The target is the KEOPS complex Pcc1-like subunit from the TACK group.

Target sequence: MGDLKSKCSATIKLEFSSSRYAKIFFDALKPETESPATPRSNVRISQIDSLLILSFEASDTTALRASLNSYLSWLHLLNDIQSLLDASNQKNTAIKD

Starting antibody Fv, numbered sequentially along each chain: VH: EVQLVQSGAEVKKPGASVKVSCKASGYTSSLNLIHWVRQAPGQGLEWIGYILLPLGVTTYARKFQGRVTMTADTSTSTVYMELSSLRSEDTAVYYCARNNRRSPRTMAYWGQGTLVTVSS VL: DVQVTQSPSSLSASVGDRVTITCRSSQSVEYFFVLNRFSWYLHKPGKAPQLLIYEASNRASGVPDRFSGSGSGTDFTLTISSLQPEDFATYYCQQVRGLPLTFGQGTKVEIK

In silico complex, binder last:
């Protein structure tokens, strides 16, 4: 237990076009963070308006990578979907002026 | 168990449309990505697109843009794929598939397939 | 679009043989330096495709351990360590990094 103060961490932030989409994705991912795949890591998810934040902490880089892998496949999908929605919203906003 | 049951075979004439249904059960997640893939006789697998439930957001392969529409009825857990302006080369078995839990763009559970035949 | 080239197109092998199928994508399918966005499927006539490998090297549930996947970036390999009679099928790889999602053209494995 002597060296547990040395930690690896990573933060992923996704900004959505609306807080509704951010909440839907938060609600879908939150349960996964409450059943960790490994005891050597911790994942926290939070939502601030339209921003979704995932915070990863792990005892070593191997545990951090395993934790990240558990979520990155979904985050890749969600990021692509958000990019599509952003392009649509910007176009609509410019038209309505 | 996750199960996907598709509607029955269809025979269509060129220029018509077809709408294939895919009823899903046994889901354990609040987000589900339903893919559609087809295989023409003697050909490989071809991805058509997907729809993300419950949002209804769709993404289509460029080849099918303008001819394909995917919709969902969340109350019945059913997804539909409609392909319009059918041609003989659209003859294929059409599959719906539900995502792998850890890799949503990977297809873990497949429907039994629906043969669509387009003939004059 | 990301092109996926699969080889060989077909092969014949005996029960018990080690079989290797390769795929190459025209662009790296690595995402965020930790994921290789690549999958493998088995497909038999008259049946739905079956997922074998996801994210390059992870066996799907219920897939025998004689199946293994390896590779990274652009080059990927499916290995069957000891071919069984039920492994006669067409095998497809798939990249899932970029849209549209694209399959290799398939490898038909025939049992001698």
């Amino acid at each position: 237990m002597g060296d547990l103060k040395s930690k690896c961490s990573a933060t992923i932030k996704l900004e959505f076009s609306s807080s509704r989409y951010a909440k839907i994705f938060f609600d879908a991912l939150k349960p996964e963070t409450e059943s960790p795949a490994t005891p050597r890591s911790n994942v926290r998810i939070s939502q601030i308006d339209s921003l979704l934040i995932l915070s990863f902490e792990a005892s070593d880089t191997t545990a951090l990578r395993a934790s990240l892998n558990s979520y990155l496949s979904w985050l890749h999908l969600l990021n692509d979907i958000q990019s599509l929605l952003d392009a649509s919203n910007q176009k609509n906003t410019a038209i309505k002026d | 168990e996750v199960q996907l049951v598709q509607s029955g075979a269809e025979v269509k004439k060129p220029g018509a449309s077809v709408k294939v249904s895919c009823k899903a059960s046994g889901y354990t997640s609040s987000l589900n990505l339903i893919h559609w893939v087809r295989q023409a006789p003697g050909q490989g697998l071809e991805w058509i697109g997907y729809i993300l439930l419950p949002l209804g957001v769709t993404t289509y392969a460029r080849k099918f843009q303008g001819r394909v529409t995917m919709t969902a009825d969340t109350s019945t857990s059913t997804v539909y794929m409609e392909l319009s302006s059918l041609r003989s080369e659209d003859t294929a078995v059409y599959y719906c598939a539900r995502n792998n839990r850890r890799s949503p763009r990977t297809m873990a559970y497949w429907g039994q397939g629906t043969l669509v035949t387009v003939s004059s | 679009d990301v092109q996926v080239t699969q080889s060989p197109s077909s092969l014949s092998a005996s029960v018990g043989d080690r079989v290797t199928i390769t795929c190459r994508s025209s662009q790296s399918v690595e995402y965020f330096f930790v994921l290789n966005r690549f999958s493998w499927y088995l497909h038999k006539p008259g049946k739905a495709p079956q997922l074998l490998i996801y994210e390059a090297s992870n066996r799907a549930s219920g897939v025998p351990d004689r199946f293994s996947g390896s590779g990274s970036g652009t080059d990927f390999t499916l290995t069957i360590s000891s071919l069984q009679p039920e492994d006669f099928a067409t095998y497809y790889c798939q990249q899932v990094r970029g849209l549209p999602l694209t399959f290799g053209q398939g490898t038909k494995v025939e049992i001698k």

All structures and binding effects described here are computed predictions, and none has been measured.

Q: VH L31 rests against target F25, A28 and W74, while VH R105 has a hydrogen bond to target H76 and a salt bridge to D80. Does VH L31F + R105Y enhance predicted binding?

A: No, predicted binding is essentially unaltered, and the starting design stays. VH F31 adds target I24 to its neighbours, and VH Y105 lies against target H76 and L77 and hydrogen-bonds to D80. VL V34 loses target R65 and N69, so gains and losses may cancel.

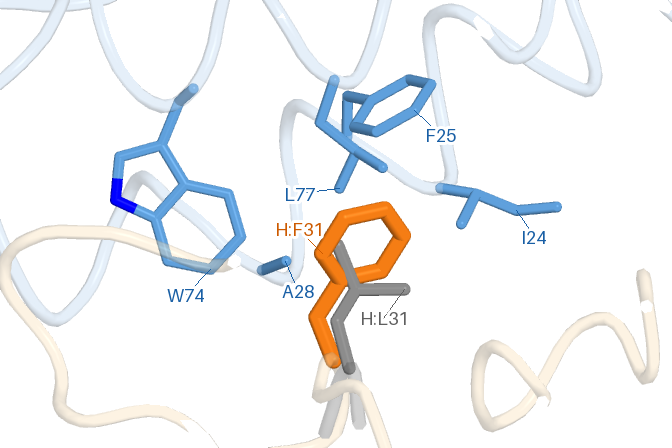
VH L31F near target I24, F25, A28 and W74, with the old side chain gray, the new one orange and target residues blue. These views use one predicted model apiece and draw its polar contacts as dashes; the text counts only contacts that most of the models share.

Q: With VH R105Y alone, replacing the arginine that bonds to target H76 and D80, does predicted binding go down?

A: No, it stays about level in the prediction, so the starting design remains. The tyrosine touches target H76, L77 and D80 and hydrogen-bonds to D80. Ring packing plausibly makes up for the lost salt bridge.

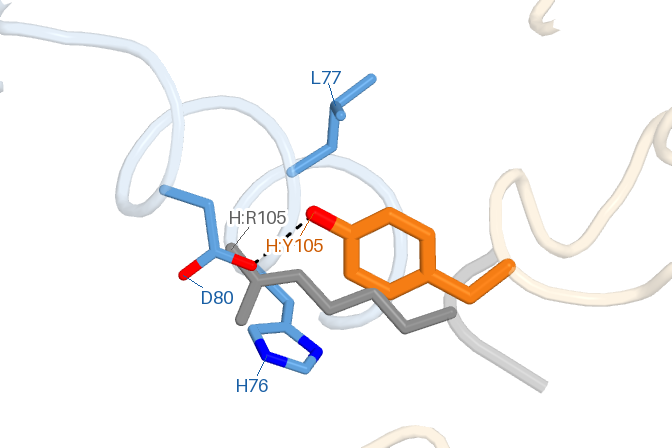
VH R105Y beside target H76, L77 and D80.

Q: VH L52 touches target I81, and VH R105 bonds to target H76 and D80. Does VH L52F + R105Y reduce predicted affinity?

A: No, predicted affinity increases, and this becomes the best design so far. VH F52 reaches target F25, L77 and I81, a nonpolar patch, while VH Y105 again meets target H76, L77 and D80. Since R105Y alone is neutral, the gain points to replacing VH L52, at least alongside that tyrosine, though the added contacts need not be the cause.

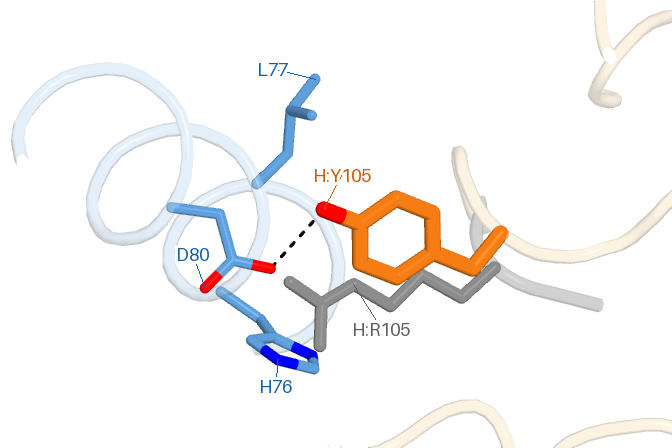
VH R105Y in the double mutant, with target H76, L77 and D80.

Q: VH F52 now sits against target F25, L77 and I81. If we introduce VH F52V, should we expect an improvement?

A: No, expect no meaningful change, and the phenylalanine stays. The smaller valine makes no lasting contact with the target, yet fares about as well. The contacts do not explain this, which cautions against treating the ring as essential.

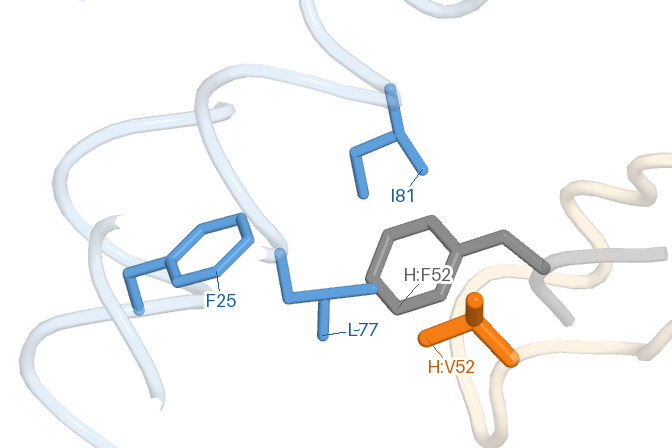
VH F52V with target F25, L77 and I81.

Q: VH Y50 touches target I81, and VH V57 touches target I81, L84 and L85. Is VH Y50V + V57I worth pursuing for binding?

A: Not for binding, which is predicted to be about the same, so neither mutation is kept. VH V50 falls out of steady contact, and VH I57 retains only target L84 and L85. VH F52 picks up target L84, perhaps compensating within this hydrophobic patch.

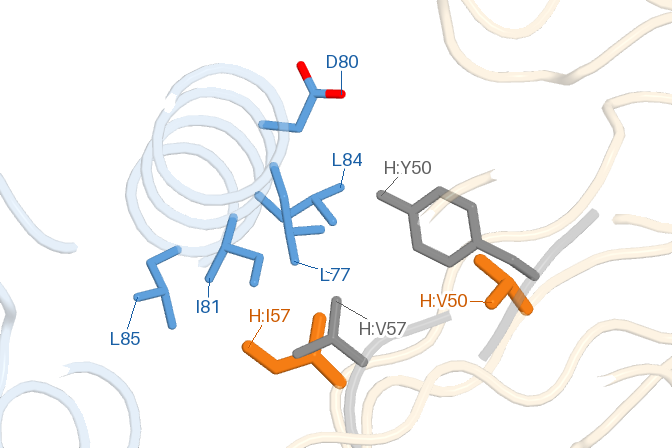
VH Y50V + V57I with target L77, D80, I81, L84 and L85.

Q: VH P54 only grazes target I24, and VL F32 lies against target L72. Does VH P54F + VL F32E outperform the best design so far?

A: Yes, it is predicted to bind better, and both mutations carry forward. VH F54 settles against target A28, while VL E32 hardly reaches target L72. Nearby, VH L33, Y50 and F52 gain target W74, L77 and L78, respectively. VH F52 gives up target L77, and VH Y105 loses target H76 and D80. Better nonpolar packing by VH may outweigh these losses, but neither mutation is tested alone.

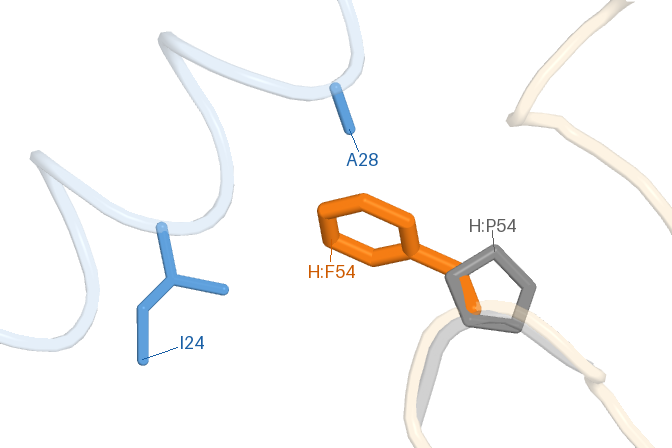
VH P54F with target I24 and A28, the old binder laid onto the new pose.

Q: VH S29 hydrogen-bonds to target E32, and the backbone of VH R102 hydrogen-bonds to target S70. Does VH S29N + R102W enhance predicted binding?

A: No, it reduces predicted binding and is set aside. VH N29 merely brushes target E32, whereas VH W102 keeps the backbone bond and adds contact with target A37. The lost serine hydrogen bond could be the cost, but so could exchanging a charged arginine for a bulky ring.

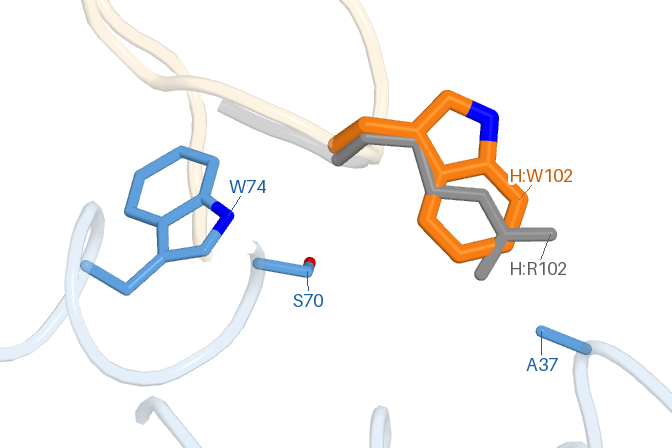
VH R102W with target A37, S70 and W74.

Q: VH Y105 leans on target L77. After VH Y105K, does predicted binding go down?

A: Yes, it goes down in the prediction, so the tyrosine stays. The lysine forms a salt bridge with target D80 but leaves L77. Arginine, which matches tyrosine in the starting design, reaches target H76 as well as D80. Pairing with D80 alone therefore seems insufficient without a further hold on this helix.

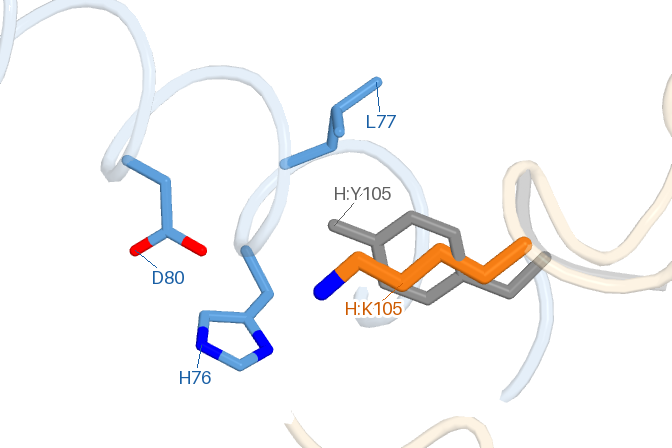
VH Y105K with target H76, L77 and D80.

Q: VH R101 forms a salt bridge with target E32, hydrogen-bonds to the backbone of target S35, and bonds through its own backbone to target W74. Does VH R101N reduce predicted affinity?

A: Yes, predicted affinity decreases, and the arginine is retained. Of those bonds, only the one to target W74 survives. VH S30 also loses its bond to target A28, and VH L31 loses target L29 and E32. Short, neutral asparagine probably cannot replace a long, positive side chain that spans an acid and the neighbouring loop.

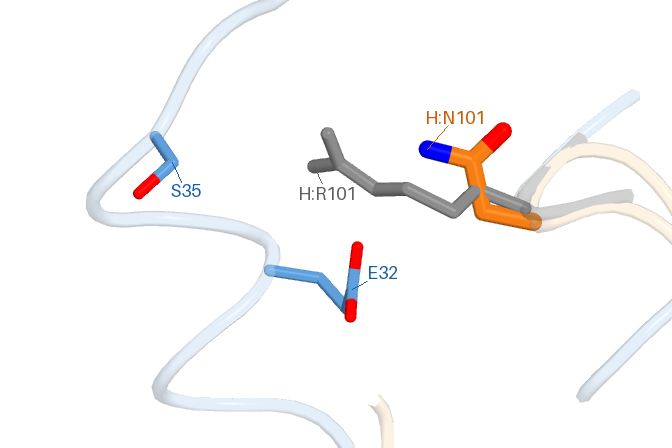
VH R101N with target E32 and S35.

Q: VH R101 bonds to target E32, S35 and W74, and VL F33 touches target L72. If we introduce VH R101H + VL F33L, should we expect an improvement?

A: No, expect a decline, and neither mutation is kept. VL L33 still meets target L72, but VH H101 holds only the backbone bond to target W74. Histidine is shorter than arginine and mostly uncharged, so the likely problem echoes VH R101N, although the VL mutation may contribute.

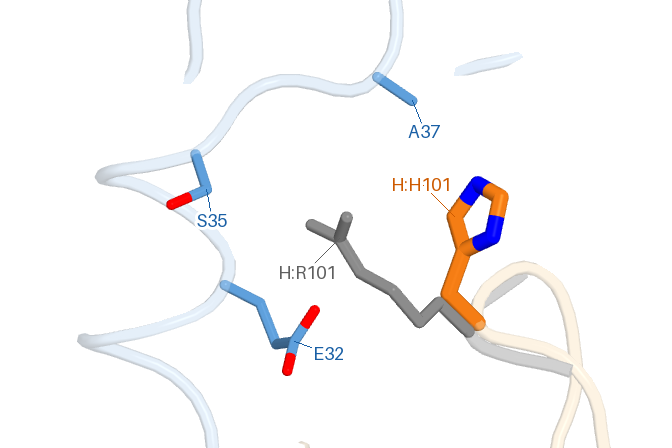
VH R101H with target E32, S35 and A37.

Q: VH N32 makes only glancing contact with target W74. Is VH N32S worth pursuing for binding?

A: Not for binding, as the prediction is essentially unchanged, and the asparagine stays. The serine has no consistent target partner, though VH R101 gains a hydrogen bond to the backbone of target E32. With so little direct contact, the position seems to accept either small polar residue.

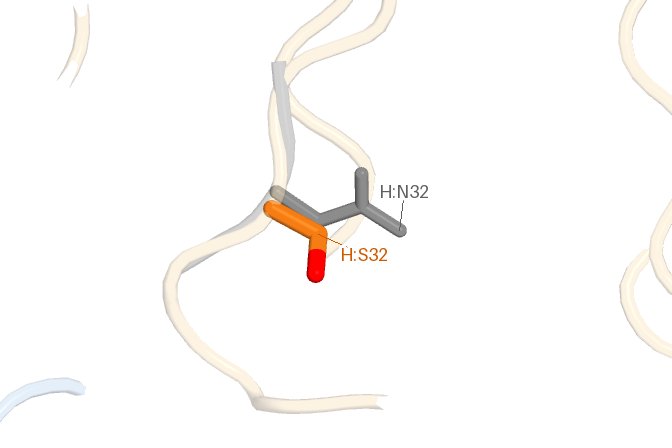
VH N32S, with no target residue close enough to be drawn.

Q: VH L31 nestles among target A28, L29, E32 and W74, and VH R101 bonds to target E32, S35 and W74. Does VH L31G + R101Y outperform the best design so far?

A: No, it is predicted to underperform by a wide margin and is dropped. VH G31 just skims target W74. VH Y101 touches target E32 and keeps the backbone bond to W74, but the salt bridge and the S35 bond disappear. Removing nonpolar packing and charge pairing from the same area probably compounds the damage, though each mutation's share is unknown.

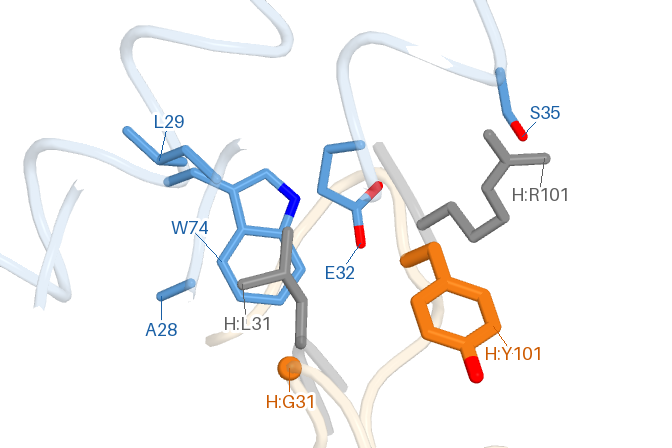
VH L31G + R101Y with target A28, L29, E32, S35 and W74.

Q: VH S103 lightly touches target S73 and W74, and VH Y105 rests on target L77. Does VH S103P + Y105S enhance predicted binding?

A: No, it greatly reduces predicted binding and is not kept. Neither new residue stays in contact with the target. VH L33 and Y50 lose target W74 and L77, respectively, and VH R102 loses its backbone bond to target S70. Proline may distort this VH loop while serine removes its aromatic packing, but the effects cannot be separated.

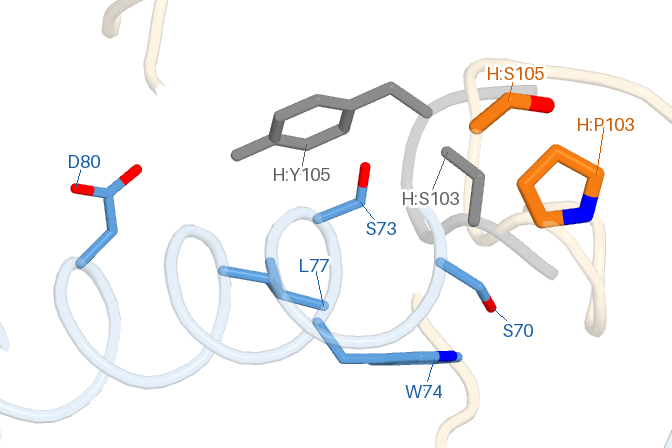
VH S103P + Y105S with target S70, S73, W74, L77 and D80.

Q: VH F52 contacts target L78 and I81, and VL V34 contacts target L72. After VH F52M + VL V34Y, does predicted binding go down?

A: Yes, predicted binding falls sharply, and the mutant is set aside. VH M52 keeps only target I81, and VL Y34 finds no stable contact. The binder shifts on the target, with VH S29, S30 and L31 losing contacts to target E32, A28 and L29, respectively. Since VH position 52 tolerates valine in an earlier design, a poor fit of the bulky VL tyrosine is plausible but unproven.

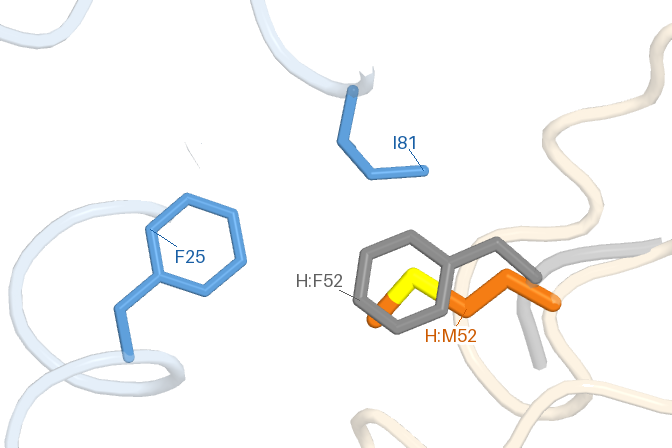
VH F52M with target F25 and I81, the old binder laid onto the new pose.

Q: VL E32 scarcely reaches target L72. Does VL E32W reduce predicted affinity?

A: No, predicted affinity increases, and the mutation is kept. The tryptophan spreads across target L14, L72, L75, H76 and N79. Elsewhere, VH F52 regains target L77, VH L55 meets target I81, and VL V34 meets target N69. A broad aromatic ring likely suits this leucine-rich surface better than a charged glutamate, which is costly to bury.

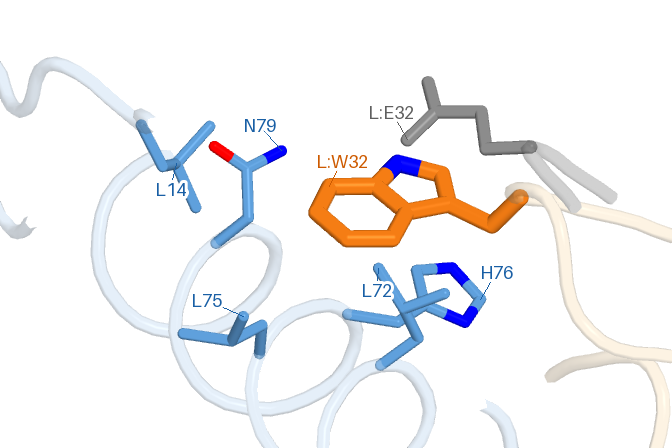
VL E32W with target L14, L72, L75, H76 and N79.

Q: VH R101 still bonds to target E32, S35 and W74, and VL Y31 lies against target H76. If we introduce VH R101M + VL Y31N, should we expect an improvement?

A: No, expect a large decline, so neither mutation is adopted. VH M101 touches target E32 and keeps the backbone bond to W74, but cannot make arginine's side-chain bonds. VL N31 loses steady contact with the target, and VL W32 loses target L14. The result fits the other VH R101 replacements, and removing the VL ring may add to the cost.

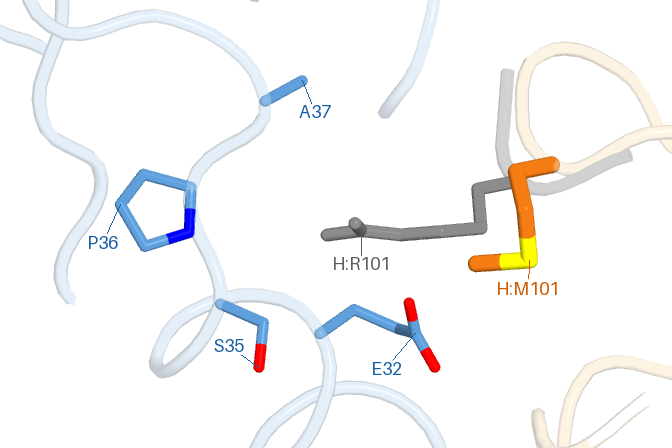
VH R101M with target E32, S35, P36 and A37.

The best design overall carries VH L52F + P54F + R105Y and VL F32W, the last reached by way of glutamate. It is predicted to bind far better than the start, and its interface is modelled with confidence.

Final sequence: VH: EVQLVQSGAEVKKPGASVKVSCKASGYTSSLNLIHWVRQAPGQGLEWIGYIFLFLGVTTYARKFQGRVTMTADTSTSTVYMELSSLRSEDTAVYYCARNNRRSPYTMAYWGQGTLVTVSS VL: DVQVTQSPSSLSASVGDRVTITCRSSQSVEYWFVLNRFSWYLHKPGKAPQLLIYEASNRASGVPDRFSGSGSGTDFTLTISSLQPEDFATYYCQQVRGLPLTFGQGTKVEIK

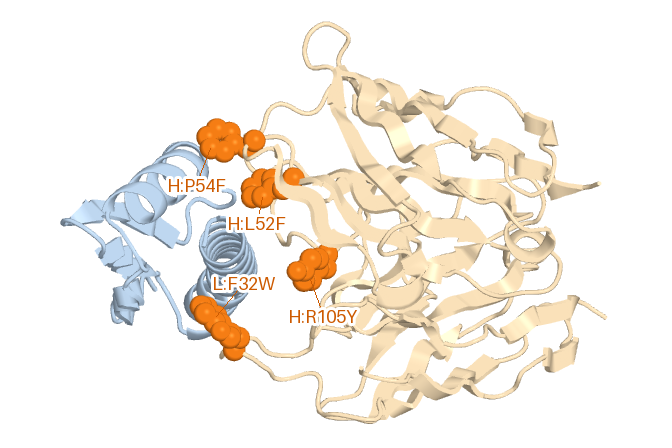
The whole final complex, with the target pale blue, the binder pale orange and side chains that differ from the start as orange spheres.

The predictions favor broad nonpolar coverage of the target's helices, secured by a charged anchor. That anchor is arginine at VH 101, pairing with target E32 and the S35 backbone; every mutant replacing it fares worse. At VL 32, they favor tryptophan over glutamate for covering target L14, L72 and L75. At VH 105, they favor tyrosine against target L77 over lysine, although arginine does comparably in the starting design.

Around these positions, the favored design places VH L31 against target A28 and W74, VH F54 against target D27 and A28, VH F52 against target L77, L78 and I81, and VL Y31 against target H76. VH 52 also tolerates valine, and the evidence for the other three comes only from paired mutations.

The predictions argue against trading the anchor for a neutral side chain or relying on a lone salt bridge to target D80. Less certainly, because each comes with a second mutation, they also disfavor shrinking VH 31, VH 105 or VL 31, placing proline at VH 103, and putting a bulky ring at VL 34.